Designing a Minibinder Against a LEA-2 Domain

How does a small helical protein take hold of a surface made of strands and loops, where charged side chains lie among modest hydrophobic patches? Those charges are already comfortable in water, so a binder that covers them must offer suitable partners in return, while also fitting the nonpolar groups between them.

That is our problem with this target, a late embryogenesis abundant protein LEA-2 subgroup domain-containing protein from Rhodanobacteraceae. Every structure and every verdict on binding here comes from computational prediction, and none from measurement.

The target sequence is: MSIRNSIVAFAAMLALAGCGSGPVKRINPPTASIQQLVVEDDGTWRVTMRIQNFSTVPMVFGRLDATVSIDGTEVGKLAMPLGIDIVGNSAEVAETTLRVSAKLPAAGFAYQLTGDIDVSDPKKTYPFDRASRLSPVPGLKNTWR

Our starting binder, of 92 residues, is: SEELRRFLEKHGLTDEILEDGARYLIEKYRKNEEVKYSEEQVRELTKQKLVRIVKIDIWPPAPNEELFSDEEIKEYVDEILDKVFELIKREE

The two are predicted to dock like this:
Amino acid sequence: MSIRNSIVAFAAMLALAGCGSGPVKRINPPTASIQQLVVEDDGTWRVTMRIQNFSTVPMVFGRLDATVSIDGTEVGKLAMPLGIDIVGNSAEVAETTLRVSAKLPAAGFAYQLTGDIDVSDPKKTYPFDRASRLSPVPGLKNTWR
Amino acid sequence: SEELRRFLEKHGLTDEILEDGARYLIEKYRKNEEVKYSEEQVRELTKQKLVRIVKIDIWPPAPNEELFSDEEIKEYVDEILDKVFELIKREE
């Protein structure tokens, strides 16, 4: 009973703030991850970054800055202007390159990104820390996803 | 398709979220000060963006492991857009 009444009051307040129907408006910190990494023949890393908007509202992303670590060792830094709209609960990809002297394991590896995501609308800079793994893609040379 | 819808919903990309995203994009294209798009162009640009959003959400682990065809994705997005344009028309 009290929970139901609270939910109705909250929904009514959000409806008064918004025009018409739509999802409940919620702002959540975005994150980023590596969607794909390709090592070019000259040793340059071509990195496809996935930027995720976990909010239910559109966000305009200005830039991504992150330190990249592979299996616990810092190997480089990303500094990526973005300038992209990402609608609620969706993602976009952006590509960048890195000059890195480290060699990647042929199998899979762990990585960590630590840095900041700058959102220009609604304006805020979000710290983020993302750890995950990449695995070799069968049939593709020097490619991990 | 209902399979695609259920897959997207597991990631939080519900019909309601896509509908709200579509409304945002339609308004953005309609209010562009540098280019005046026709309504047909507004729909097509919005469709292209929504198709891209869906494709990124379902990004396969390998090139030959696509879960859903382009046609399935386009049909689903057209369904979303048909609903959104009808709702906008009723509100105007």

In the starting model, the binder's helix 2 lies against the target's P58, D85 and V87. Its helix 3 runs past the target's S90 to V93 and on toward Q35, and the loop that follows reaches the target's V137. Each candidate makes one substitution in the parent sequence, meaning the best design so far, and is compared with it.

Candidate 1. We begin with E16M, and predicted affinity falls sharply. The binder's E16, in helix 2, only grazes the target's P23, yet with methionine there the complex has no reliable modelled arrangement. So faint a contact does not explain the loss. Perhaps this position needs a charged, water-loving side chain for the sake of the binder itself. We keep E16.

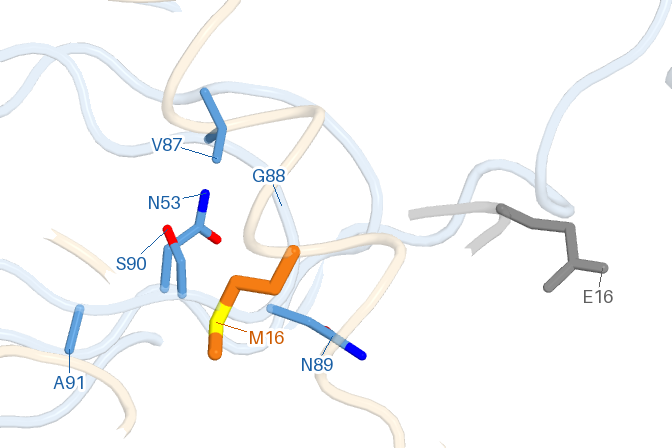
E16M is overlaid on the parent's pose near the target's V87, G88, N89 and S90, with the old side chain in gray, the new one in orange and target residues in blue. Throughout, dashed lines are the polar contacts of just the one model drawn; only those that persist from model to model count as bonds in the text.

Candidate 2. With P60Y, predicted affinity rises. Proline at this position in helix 3 hardly reaches the target's R145, whereas tyrosine rests against the target's R50. An aromatic ring offers a broad face to arginine's flat, charged end, which plausibly accounts for the gain. Nearby, the binder's W59 and N64 pick up contacts with the target's R145, although the binder's I56 gives up a backbone hydrogen bond to R50. Y60 joins the parent sequence.

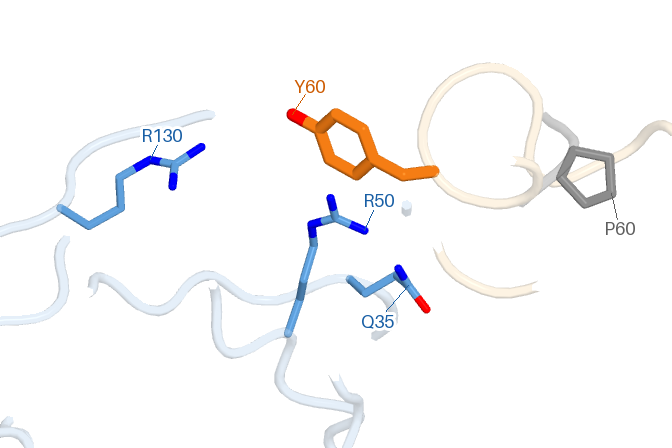
P60Y is shown with the earlier binder overlaid on the new pose, beside the target's Q35, R50 and R130.

Candidate 3. Next comes Q41E, also in helix 3, and predicted affinity goes up. Neither glutamine nor glutamate holds a lasting contact with the target, so any effect is presumably indirect. Elsewhere, the binder's W59 gains a backbone hydrogen bond to the target's Q35 and packing against Q36, and the binder's L25 meets the target's V87. The hydrogen bond from the binder's G12 to the target's N89 disappears. The added charge may alter how the helices settle, but the contacts cannot tell us. We carry E41 forward alongside Y60.

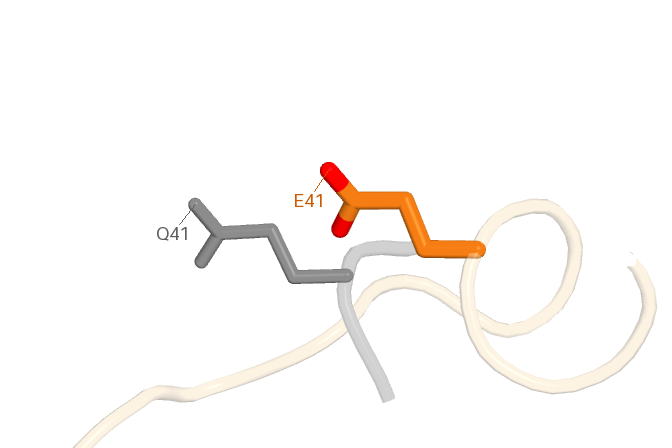
Q41E is shown on the binder, with no target residue near enough to be drawn.

Candidate 4. D57E lowers predicted affinity. In helix 3, the binder's D57 just brushes the target's R50, and glutamate, one carbon longer, reaches it to form a salt bridge. That sounds attractive, but the binder's W59 loses its backbone hydrogen bond to the target's Q35, and the binder's Y60 loses a hydrogen bond it has in the parent to the target's R130. The new ion pair seems to cost more among its neighbours than it earns. D57 stays.

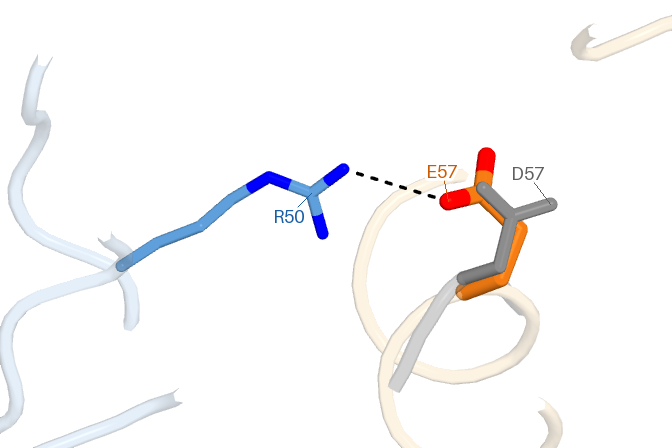
D57E is shown next to the target's R50.

Candidate 5. At the same position, D57W brings a steep fall in predicted affinity. Tryptophan lies against the target's S90 and A91, but W59 again loses its backbone bond to the target's Q35, and the binder's N64 leaves the target's V137. Both replacements for D57 are larger than aspartate, and both add a local contact while disrupting others. A reasonable inference is that extra bulk here disturbs the seating of this end of the helix. The parent sequence stands.

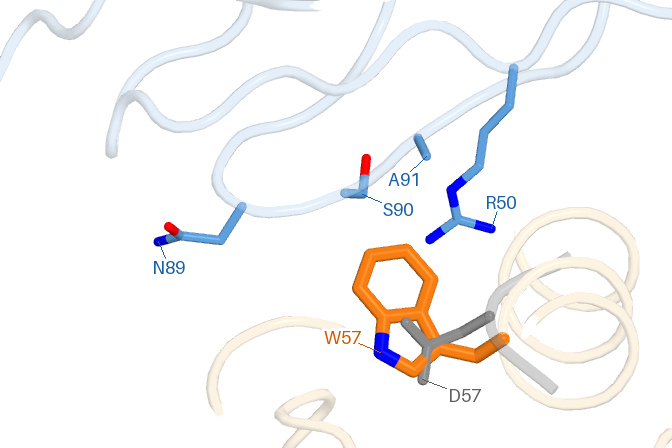
D57W is shown with the target's R50, N89, S90 and A91.

Candidate 6. When we make I53N, predicted affinity drops a long way. The binder's I53, in helix 3, sits against the target's V87. Asparagine still touches V87 and adds S90, but it puts a polar amide where two branched hydrocarbons used to meet, and it is also less suited to a helix. Either could matter. Further along, the binder's W59 loses its bond to the target's Q35 and its packing with Q36 and T48. We retain isoleucine.

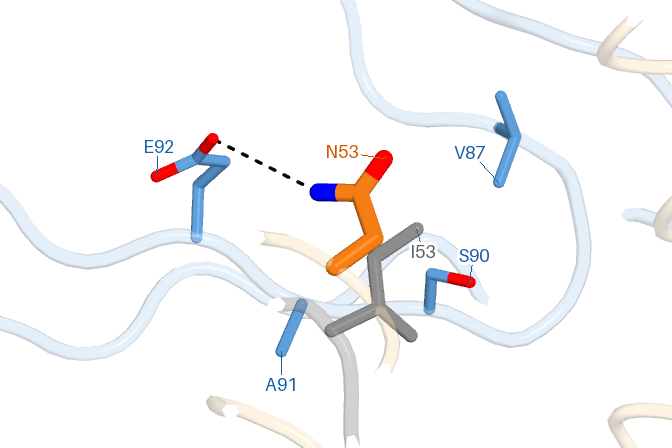
I53N is shown among the target's V87, S90, A91 and E92.

Candidate 7. We move to helix 2 for Y24W, and predicted affinity declines. The binder's Y24 does two jobs: it lies against the target's P58, D85 and V87, and it hydrogen bonds to D85. Tryptophan keeps the packing with P58 and D85 and reaches the target's V60, but gives up both V87 and the hydrogen bond. The binder's L25 also comes away from V87. The larger ring apparently cannot reproduce tyrosine's combination of shape and a well-placed hydroxyl, so Y24 remains.

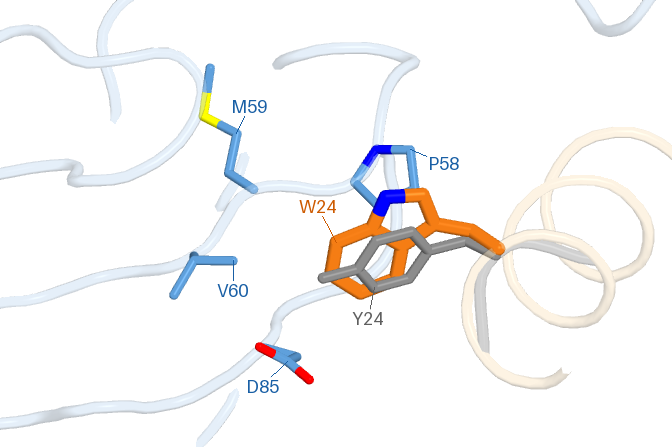
Y24W is shown with the earlier binder overlaid on the new pose, near the target's P58, M59, V60 and D85.

Candidate 8. R52Q cuts predicted affinity heavily. From helix 3, the binder's R52 lies along the target's E92 and forms a salt bridge with it. Glutamine can still hydrogen bond to E92, but it is shorter and uncharged, and the packing goes along with the ion pair. The binder's W59 also loses its hold on the target's Q35, Q36 and T48. This suggests that E92 is best met by a long, positive side chain, and we keep arginine.

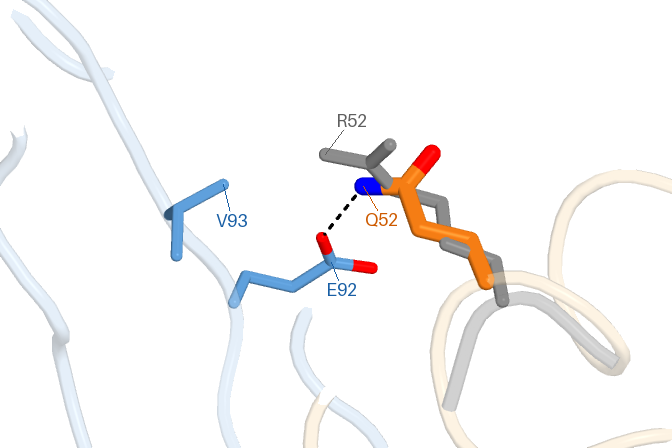
R52Q is shown facing the target's E92 and V93.

Candidate 9. Back in helix 2, Y24M sends predicted affinity far down. Where tyrosine covers the target's P58, D85 and V87, the methionine version yields no dependable docking, so we have no new contacts to read. Methionine is hydrophobic and fairly large, but it is flexible and has neither a ring nor a hydrogen-bond donor for D85. Greasiness alone appears insufficient, and the parent sequence is unchanged.

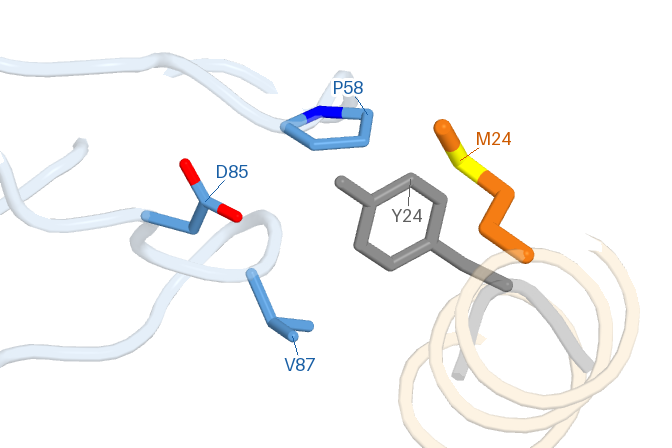
Y24M is shown with the target's P58, D85 and V87.

Candidate 10. For Y24A, the fall in predicted affinity is also large. Alanine removes both the ring and the hydroxyl that engage the target's P58, D85 and V87, and the prediction cannot place the binder with any certainty. We can now compare the replacements at this position: tryptophan loses ground, while the two nonaromatic residues lose much more. The ring is probably the main requirement, with tyrosine's fit and its bond to D85 adding to it. Tyrosine stays.

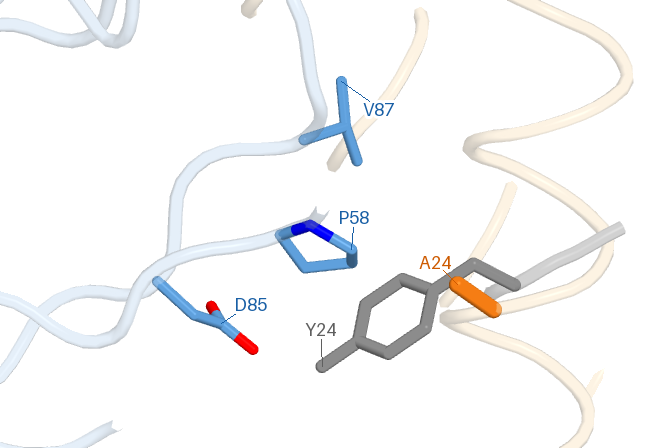
Y24A is shown beside the target's P58, D85 and V87.

Candidate 11. Predicted affinity falls with W59T. In helix 3, the binder's W59 spreads over the target's Q35, Q36 and T48, and its backbone hydrogen bonds to Q35. Threonine makes no persistent contact at all. The binder's I56 also slips off the target's V93, and the binder's P63 loses a backbone bond to the target's R145. A broad ring can cover the side chains of a strand surface even when they are polar, and threonine is likely too small for that. We keep W59.

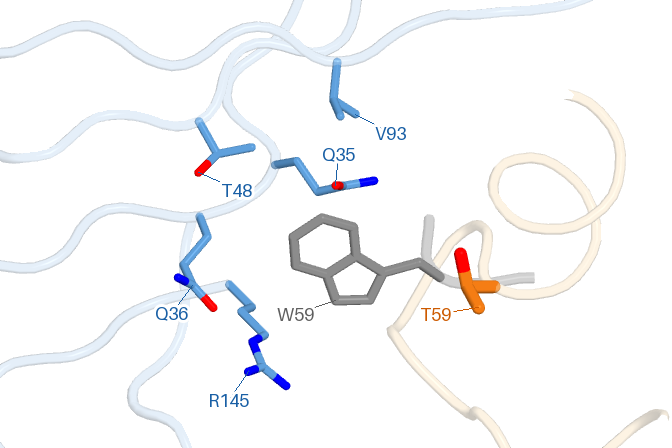
W59T is shown near the target's Q35, Q36, T48, V93 and R145.

Candidate 12. Now we try K49V, and predicted affinity falls steeply. In the parent, the binder's K49 reaches from helix 3 to make a salt bridge with the target's E92. With valine, no convincing bound arrangement emerges. The substitution removes a positive charge near the target's acidic D85 and E92, and puts a short, branched residue into a helix. We cannot separate those effects here. K49 is retained.

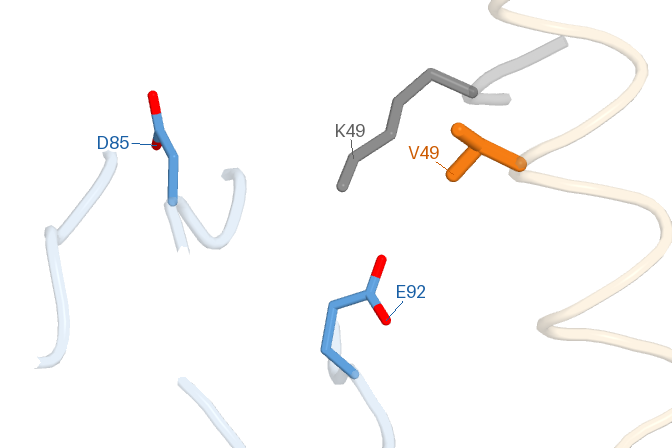
K49V is overlaid on the parent's pose, with the target's D85 and E92.

Candidate 13. P63A, in the loop after helix 3, produces a large drop in predicted affinity. The binder's P63 nestles against the target's R145 and hydrogen bonds to it through the backbone. Alanine keeps neither contact, the binder shifts on the target, and the binder's N64 loses the target's V137. Alanine has the same backbone carbonyl, so proline's contribution is probably its ring, which supplies a packing surface and holds the loop in shape. Proline stays in the parent sequence.

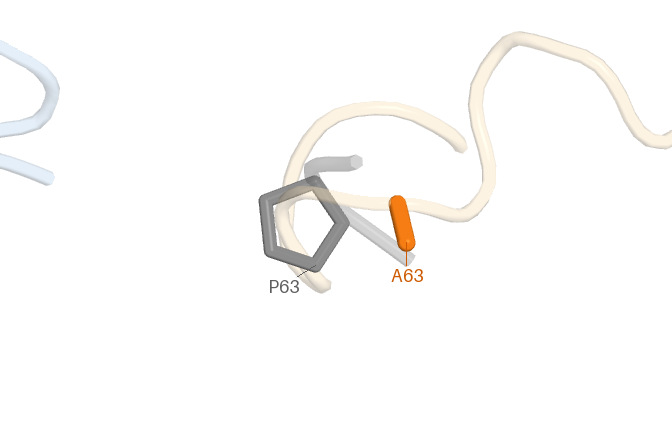
P63A is shown with the earlier binder overlaid on the new pose, and no target residue is close enough to appear.

Candidate 14. With K49E, predicted affinity is far below the parent's. The lysine that pairs with the target's E92 becomes an acid, and the modelled complex never settles into a trustworthy arrangement. Repulsion from the target's D85 and E92 is plausible, but neutral valine also fares very badly. What the two variants share is the loss of a long, positive side chain, which is the simpler explanation. We stay with lysine.

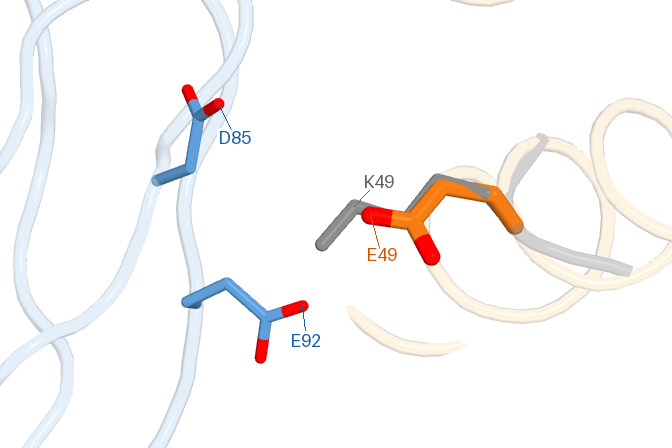
K49E is overlaid on the parent's pose, next to the target's D85 and E92.

Candidate 15. L25Y, in helix 2, raises predicted affinity. Leucine and tyrosine both lie against the target's V87, so the partner is unchanged. The ring may cover it better or brace the binder's helices, though the contacts do not settle this. Notice that the salt bridge between the binder's K49 and the target's E92 disappears. Lysine's value may therefore lie in its general charge or its place in the fold, more than in that one pairing. Y25 enters the parent sequence.

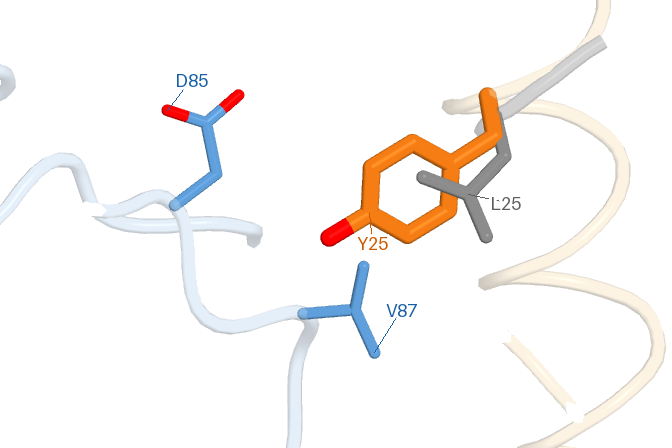
L25Y is shown with the target's D85 and V87.

Candidate 16. I56L leaves predicted affinity essentially level. In helix 3, the binder's I56 rests on the target's A91, E92 and V93. Leucine keeps the last two and trades A91 for a backbone hydrogen bond to the target's R50, while the binder's R52 loses its bond to the backbone of the target's V93. These exchanges seem to cancel, suggesting that either hydrophobic shape can serve. With no clear gain, we keep isoleucine.

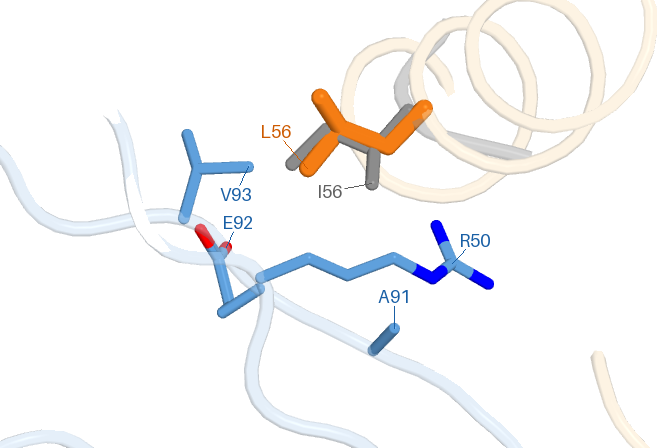
I56L is shown against the target's R50, A91, E92 and V93.

The best design overall is candidate 15, which carries L25Y, Q41E and P60Y. Its predicted affinity is far above that of the starting binder, and its interface is modelled with confidence.

Its sequence is: SEELRRFLEKHGLTDEILEDGARYYIEKYRKNEEVKYSEEEVRELTKQKLVRIVKIDIWYPAPNEELFSDEEIKEYVDEILDKVFELIKREE

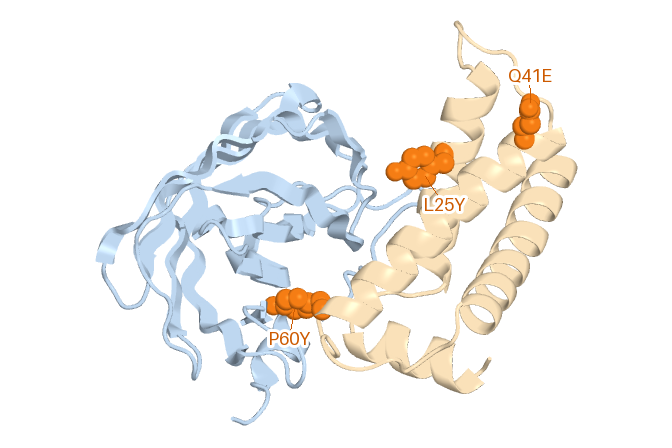
The whole final complex is shown with the target in pale blue, the binder in pale orange and the side chains that differ from the start as orange spheres.

So what does this target want from a binder? At the patch formed by its P58, D85 and V87, the predictions favor aromatic rings from helix 2: tyrosine at binder position 24, hydrogen bonding to D85, and another at 25, against V87. They favor positive charge facing the target's acids, with the binder's R52 pairing with E92 and lysine kept at 49. The binder's K28 also pairs with D85, though no candidate tests it. Between these groups, the predictions prefer hydrophobic side chains: isoleucine at binder position 53, and isoleucine or leucine at 56, over the target's E92 and V93.

At the far end, the predictions favor rings again. The binder's W59 covers the target's Q35, Q36 and T48, its Y60 lies against R50 and hydrogen bonds to R130, and its P63 holds the loop against R145. Glutamate is preferred at binder positions 16 and 41, for reasons the contacts leave open.

The predictions argue against shrinking those rings, making position 53 polar, removing the positive charge at 49 or 52, or enlarging the binder's D57. Above all, they favor keeping both ends of the interface seated, since a new contact can come at the expense of better ones elsewhere.